The starting design is a nanobody (VHH) modelled against an acetyltransferase from Rathayibacter, which it meets with all three CDR loops and part of its framework. Every structure and binding outcome here comes from prediction, and none has been measured.

Target sequence: MISEVHHDEDHSRYTLWLEGEAVGLADYTRRGTDVVFLHTEIAPEHRHEGLGQRLIEAALDDAHQRGAQVVPLCPFVAQFISEHPDYQEMVAR

Starting nanobody: QVQLQESGGGLVQAGGSLRLSCAASGNIVSTDTMGWYRQAPGKEREFVAAILSDGALLYADSVKGRFTISRDNAKNTVYLQMNSLKPEDTAVYYCASITSGYWGQGTQVTVSS

Predicted complex (target, then binder):
């Protein structure tokens, strides 16, 4: 199975695609240069397959590459960062 | 290591009010983005409210207009004032330092009809 994560800047979200079908999203808003993650959603039939972690990992890596810090208001993103401490340095103050 | 301790939960009738408190053992309330989350039985934890380090306030749509987050930097404490409570607000409420990744153990809020 091939998955892709796309950054939809016009709608302020990252989307997860599995073989051409959208199966997940991570909504954010901007606060200055910071990315504030608000909500993460994975289609019910695809939960428990690690796709949420794949989506958030790609979103955080993209934000880091762009020099942004993040505010993980979304509980899934907050939990992911707690389990992957290397991302802690990009959490906004 | 910082510890967060919630208090103020309990049983309340629909339409009532409660005020939750979150005391931090370290001096992080004035510098961190602080937040409240909740988890009802059989549901995933959800965002409720946050007060950002610069004082900006964010609320989930389901609580906007009914809940107010605030902080008292001198007491190193964050509050959640909950008004017009509904049975759907029944959950364990957690305080978190979003910036530093600390979580409290939670306090139960039960809203009876």
């Amino acid at each position: 199975m091939i998955s892709e994560v796309h950054h939809d800047e016009d709608h302020s979200r990252y989307t997860l695609w599995l073989e051409g079908e959208a199966v997940g999203l991570a909504d954010y808003t901007r606060r200055g240069t910071d990315v504030v993650f608000l909500h993460t959603e994975i289609a019910p039939e695809h939960r428990h397959e690690g796709l949420g972690q794949r989506l958030i990992e790609a979103a955080l890596d993209d934000a880091h590459q762009r020099g942004a810090q993040v505010v993980p208001l979304c509980p899934f993103v907050a939990q992911f960062i707690s389990e992957h401490p290397d991302y802690q340095e990009m959490v906004a103050r | 290591q910082v510890q967060l301790q919630e208090s103020g939960g309990g049983l309340v009738q629909a339409g009532g009010s409660l005020r939750l408190s979150c005391a931090a053992s370290g001096n992080i309330v004035s510098t961190d983005t602080m937040g409240w989350y909740r988890q009802a039985p059989g549901k995933e934890r959800e965002f409720v409210a946050a007060i950002l380090s610069d004082g900006a306030l964010l609320y989930a749509d389901s609580v906007k207009g009914r809940f107010t987050i605030s902080r008292d930097n001198a007491k190193n404490t964050v509050y959640l004032q909950m008004n017009s409570l509904k049975p759907e607000d029944t959950a364990v409420y957690y305080c978190a330092s979003i910036t530093s990744g600390y979580w409290g153990q939670g306090t139960q809020v039960t809203v009876s009809s």

Residues are numbered sequentially along each chain, not by an antibody scheme. The nanobody gathers Y37, F47, A50, L58 and I98 around L73, a hydrophobic loop residue of the target, and Y37 also hydrogen bonds to its backbone. In CDR2, L52 lies against target R31 and D54 forms a salt bridge with it. Binder T33, S53 and T99 make hydrogen bonds to the target's C-terminal stretch, from Q88 to R93.

## Design 1: L58F

With L58F in CDR2, predicted binding is stronger than in the starting design. The leucine touches only target L73, whereas the phenylalanine also reaches R31 and V36, so the larger ring probably covers this largely nonpolar patch more fully. Binder L52 gains contact with target V71, and binder T31 and S53 add backbone hydrogen bonds to target R93. This design becomes the running best.

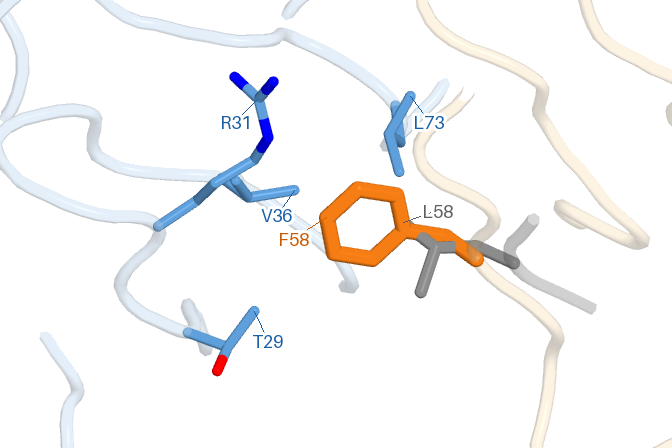
L58F beside target T29, R31, V36 and L73, with the old side chain in gray, the new one in orange and target residues in blue. Each close-up shows one of several predicted models, with close polar atoms joined by dashes; some don't hold up in repeat predictions, and the text doesn't count them.

## Design 2: D54A

The CDR2 mutation D54A leaves predicted binding unchanged. Alanine gives up the salt bridge to target R31 and only grazes R93, and a second bridge, from binder D32 to target R93, also disappears. Neither seems essential here, perhaps because water competes well for charged groups. The mutation is not kept.

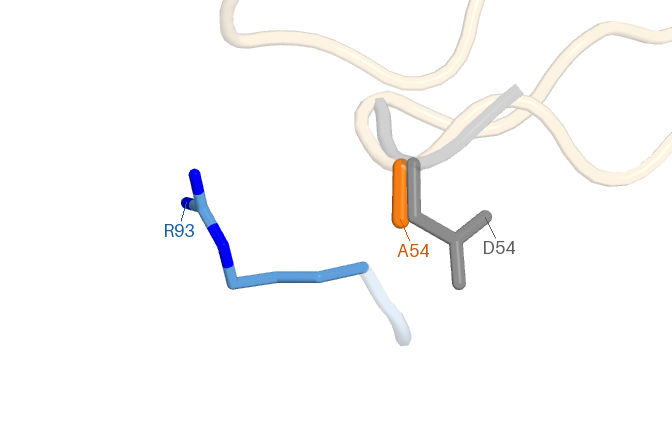
D54A near target R93, with the old binder laid onto the new pose.

## Design 3: S53N

S53N, also in CDR2, makes no appreciable difference to predicted affinity. Asparagine still hydrogen bonds to the backbone of target R93 and now rests against that residue, but the bonds from the binder backbone at positions 31 and 53 are lost. Gains and losses may cancel, and the running best keeps its serine.

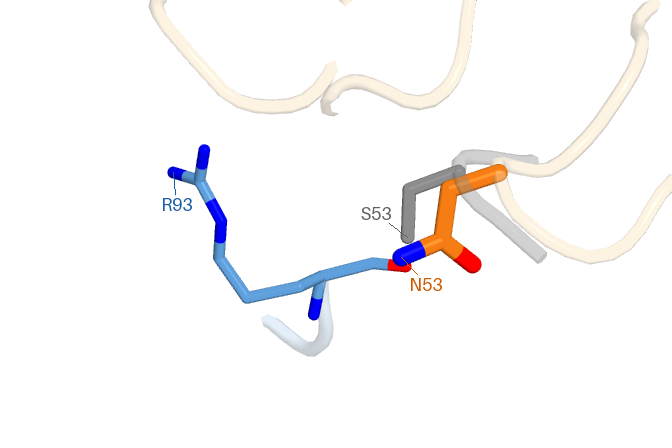
S53N next to target R93.

## Design 4: T31N and T33N

When T31N and T33N are made together in CDR1, predicted binding stays about the same. Both threonines hydrogen bond to target R93, and neither asparagine does. Binder D32 and S53 lose their polar links to it too, which suggests that this network adds little net stability. Neither mutation is carried forward.

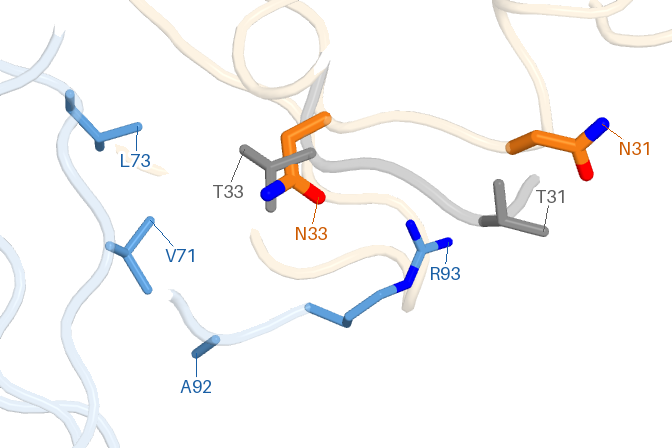
T31N and T33N with target V71, L73, A92 and R93.

## Design 5: T31F

Predicted affinity falls with T31F in CDR1. Phenylalanine merely brushes target R93, which loses hydrogen bonds from binder positions 31, 33 and 53 and the salt bridge from D32. Design 4 tolerates much the same losses, so the contacts alone do not explain the drop. The running best still carries only L58F.

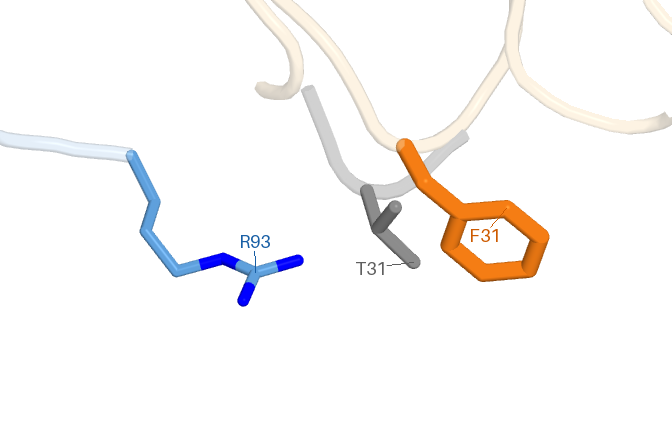
T31F alongside target R93.

## Design 6: T33I and S100Y

Combining T33I in CDR1 with S100Y in CDR3 makes predicted binding much stronger. Isoleucine trades a hydrogen bond to the backbone of target R93 for nonpolar contact with V91. Where serine has no lasting partner, tyrosine lies against target Q88 and hydrogen bonds to R93. Binder T99 also settles against target Q88 and V91.

Broader packing along the target's C-terminal stretch is a plausible cause, though this design cannot divide the credit between the mutations. Both join L58F in the running best.

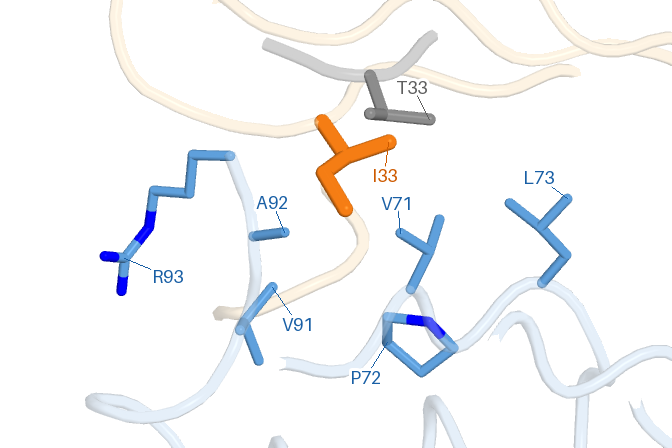
T33I among target V71, P72, L73, V91, A92 and R93.

## Design 7: A56E and T99F

A56E in CDR2 and T99F in CDR3 are together predicted to destabilize the complex. Glutamate gains a salt bridge to target R31, which alanine hardly reaches. Phenylalanine contacts target V91 and R93 but lacks the threonine's backbone hydrogen bond to Q88, and binder Y100 also comes away from Q88. The CDR3 disturbance may outweigh the new charge pair, and both mutations are dropped.

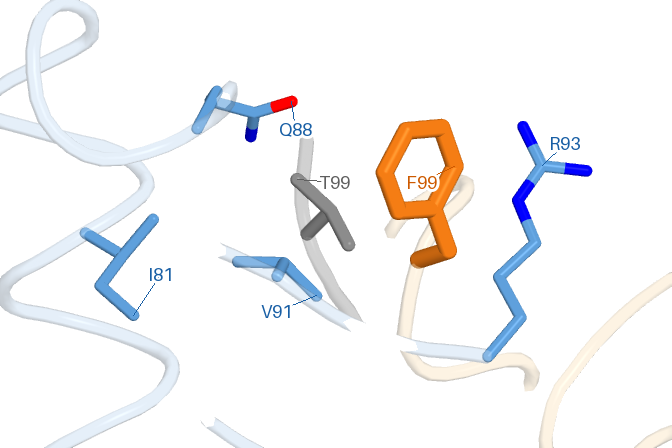
T99F with target I81, Q88, V91 and R93.

## Design 8: I33V and S53Q

Predicted binding is unchanged by I33V in CDR1 together with S53Q in CDR2. Valine, one carbon smaller, makes only glancing contact with target V91 and A92. Glutamine keeps the backbone-to-backbone bond with target R93 and replaces the serine's other hydrogen bond with packing. The pair is tolerated but not adopted.

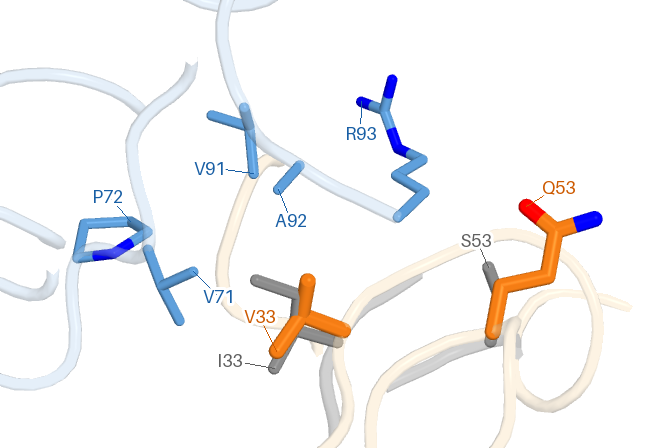
I33V and S53Q near target V71, P72, V91, A92 and R93.

## Design 9: D32N and G101R

With D32N in CDR1 and G101R in CDR3, predicted affinity falls sharply. Neutral asparagine loses the salt bridge to target R93. Arginine reaches the target's helical I81 and S82, while binder I33 and L52 lose their packing against target V91 and R93, respectively.

Both mutations make the binder more positive, which may suit this arginine-bearing site poorly, and replacing glycine could also strain CDR3. The causes cannot be separated, and the running best stands.

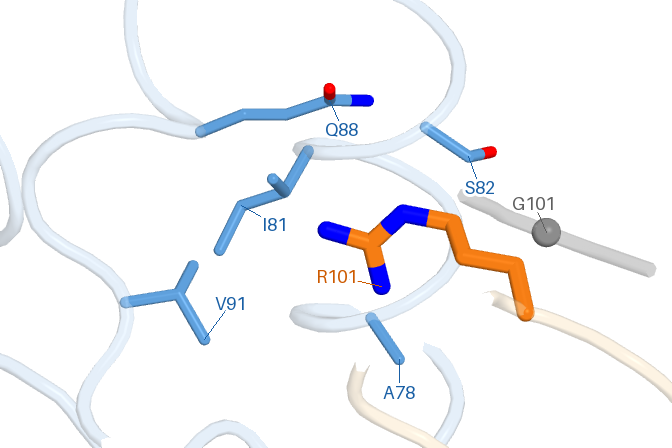
G101R beside target A78, I81, S82, Q88 and V91.

## Design 10: T99D

T99D alone, in CDR3, reduces predicted binding. Aspartate forms a salt bridge with target R93 but gives up the threonine's contacts with Q88 and V91. Next door, binder Y100 loses its hold on target Q88 and R93. A new charge pair apparently does not repay the disruption around it, so threonine stays.

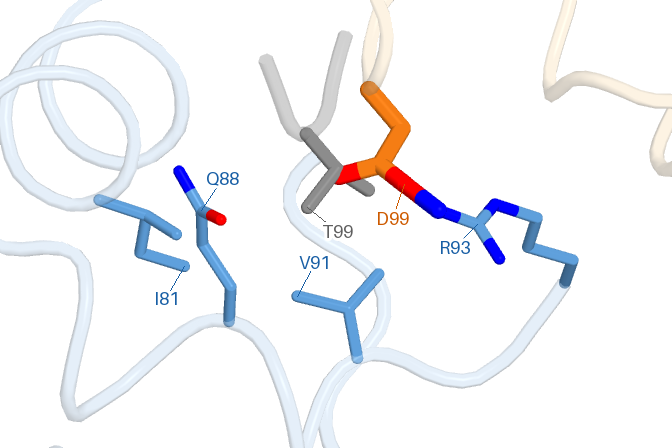
T99D among target I81, Q88, V91 and R93.

## Design 11: I98V and G101V

Two CDR3 mutations, I98V and G101V, leave predicted affinity about level. The smaller residue at 98 loosens contact with target P72, and the valine at 101 only skims A78, Q79 and S82. Binder I33 parts from target V91, and binder T99 from target Q88, a reminder that losing these contacts does not always carry a penalty. Neither valine is kept.

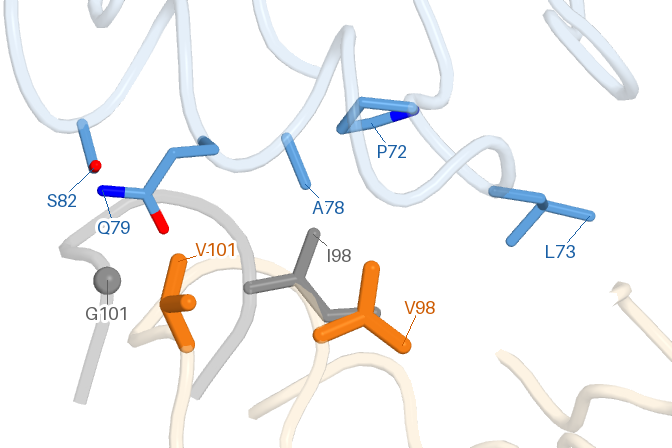
I98V and G101V with target P72, L73, A78, Q79 and S82.

## Design 12: I33T and F58Y

Pairing the CDR1 reversion I33T with F58Y in CDR2 makes predicted binding far weaker. Threonine loses the packing against target V91, and backbone hydrogen bonds from binder S53 and T99 go as well. Tyrosine keeps the phenylalanine's partners and adds target T29. This points toward position 33, although a cost from the new hydroxyl at 58 cannot be excluded. Design 6 remains the running best.

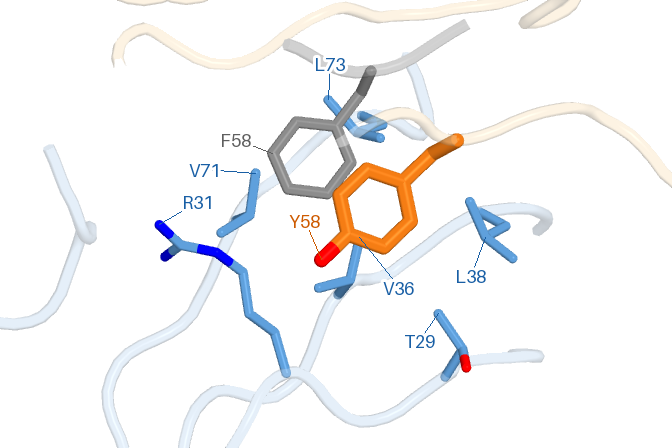
F58Y beside target T29, R31, V36, L38, V71 and L73.

## Design 13: F58V and T99L

Predicted binding is reduced by F58V in CDR2 with T99L in CDR3. Valine reaches only target L73, giving up R31 and V36. Leucine sits loosely by target V91 and R93, and both it and binder Y100 lose contact with Q88. Either mutation could contribute, given designs 1 and 10, and both are discarded.

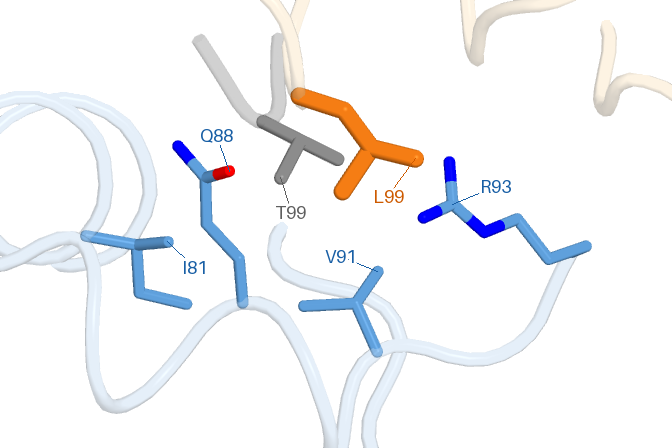
T99L near target I81, Q88, V91 and R93.

## Design 14: Y100N

The single CDR3 mutation Y100N is predicted to destabilize the complex. Tyrosine spans target Q88 and R93, while the shorter asparagine makes just a faint contact with R93. Binder T99 also lets go of target Q88. The tyrosine therefore seems to contribute in its own right, perhaps partly by steadying its neighbor, and it is retained.

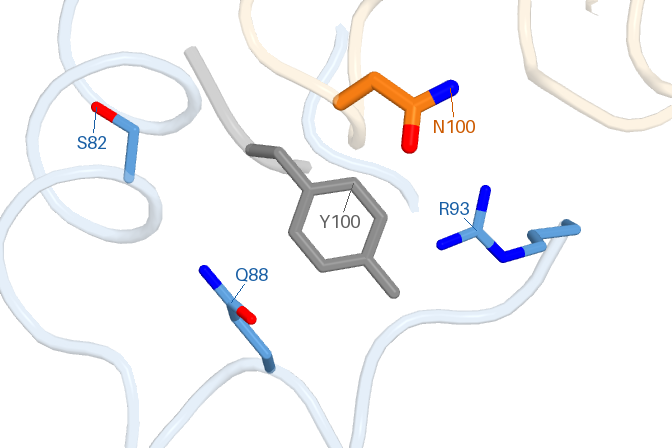
Y100N with target S82, Q88 and R93.

## Design 15: L52W and Y100F

L52W in CDR2 plus Y100F in CDR3 gives weaker predicted binding. The bulky tryptophan contacts target R31 and V36 in place of V71 and R93, and binder S53 loses its hydrogen bonds to R93. Phenylalanine rests on target R93 without a hydroxyl to bond with, and no longer lies against Q88. Either rearrangement may be responsible, and neither mutation is kept.

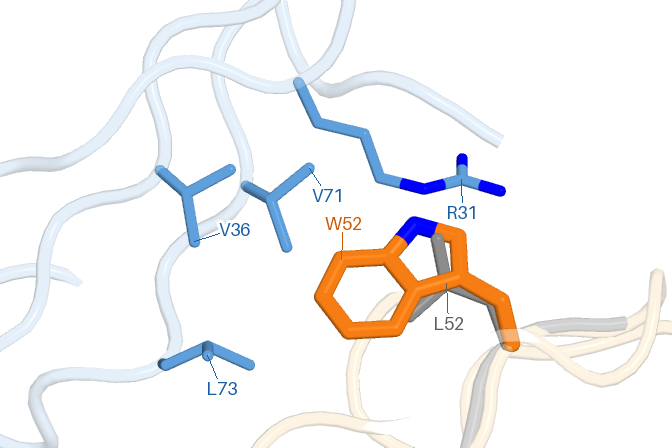
L52W near target R31, V36, V71 and L73, with the old binder laid onto the new pose.

## Design 16: I33M and I98D

Predicted affinity falls steeply with I33M in CDR1 and I98D in CDR3. Methionine contacts target L73 instead of V91, and aspartate leaves P72 for a salt bridge with R93. The nanobody shifts on the target, losing backbone hydrogen bonds from its S53 and T99. Putting a charge at a nonpolar contact is a plausible cause, though it is not tested alone. The running best is unaltered.

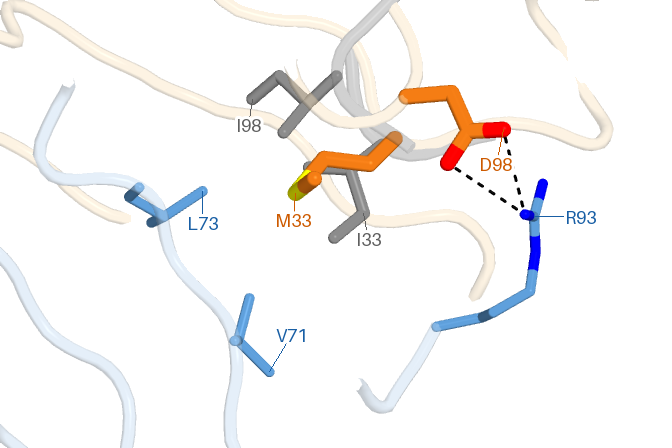
I33M and I98D with target V71, L73 and R93, the old binder overlaid on the new pose.

## Design 17: D54E and A56D

With D54E and A56D in CDR2, predicted binding is improved. In the running best, both positions scarcely touch the target. The longer glutamate now lies against target R93, forming a salt bridge and a backbone-to-backbone hydrogen bond, while the aspartate at 56 pairs with target R31. Binder Y100 loses its hydrogen bond to R93 but stays against target Q88.

The gain probably comes from matching the arginines while preserving the existing packing, though each mutation's share is unknown. Both are carried forward.

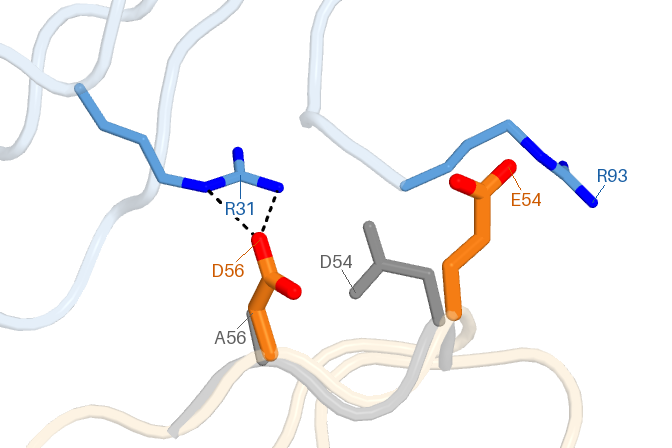
D54E and A56D beside target R31 and R93.

## The resulting nanobody

Design 17 is the best overall. It carries T33I, D54E, A56D, L58F and S100Y, its interface is modelled with confidence, and its predicted binding is far stronger than that of the starting design.

Final sequence: QVQLQESGGGLVQAGGSLRLSCAASGNIVSTDIMGWYRQAPGKEREFVAAILSEGDLFYADSVKGRFTISRDNAKNTVYLQMNSLKPEDTAVYYCASITYGYWGQGTQVTVSS

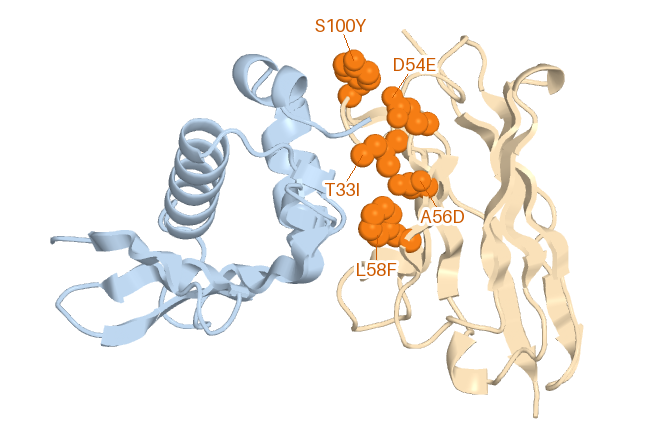
The whole final complex, with the target in pale blue, the binder in pale orange and the side chains that differ from the start as orange spheres.

## What this target wants from a binder

The predictions favor a hydrophobic center around target L73. Binder Y37 and F47 supply it from the framework, I98 covers the adjacent P72, and phenylalanine at 58 extends it over target R31, V36 and V71.

Along the target's C-terminal stretch, they favor a branched nonpolar residue at binder position 33 facing V91, with threonine at 99 and tyrosine at 100 against Q88. In CDR2, the preferred combination is leucine at 52, a polar residue at 53, and acids at 54 and 56 to meet target R93 and R31.

The predictions argue against phenylalanine at binder position 31 and against replacing T99 or Y100, since every design that does so fares worse. Tryptophan at 52, aspartate at 98, I33T with F58Y, and D32N with G101R are also best avoided, though that evidence comes only from paired mutations. A new salt bridge is not enough in itself: here, added charge pairs accompany higher predicted affinity only when the surrounding packing survives.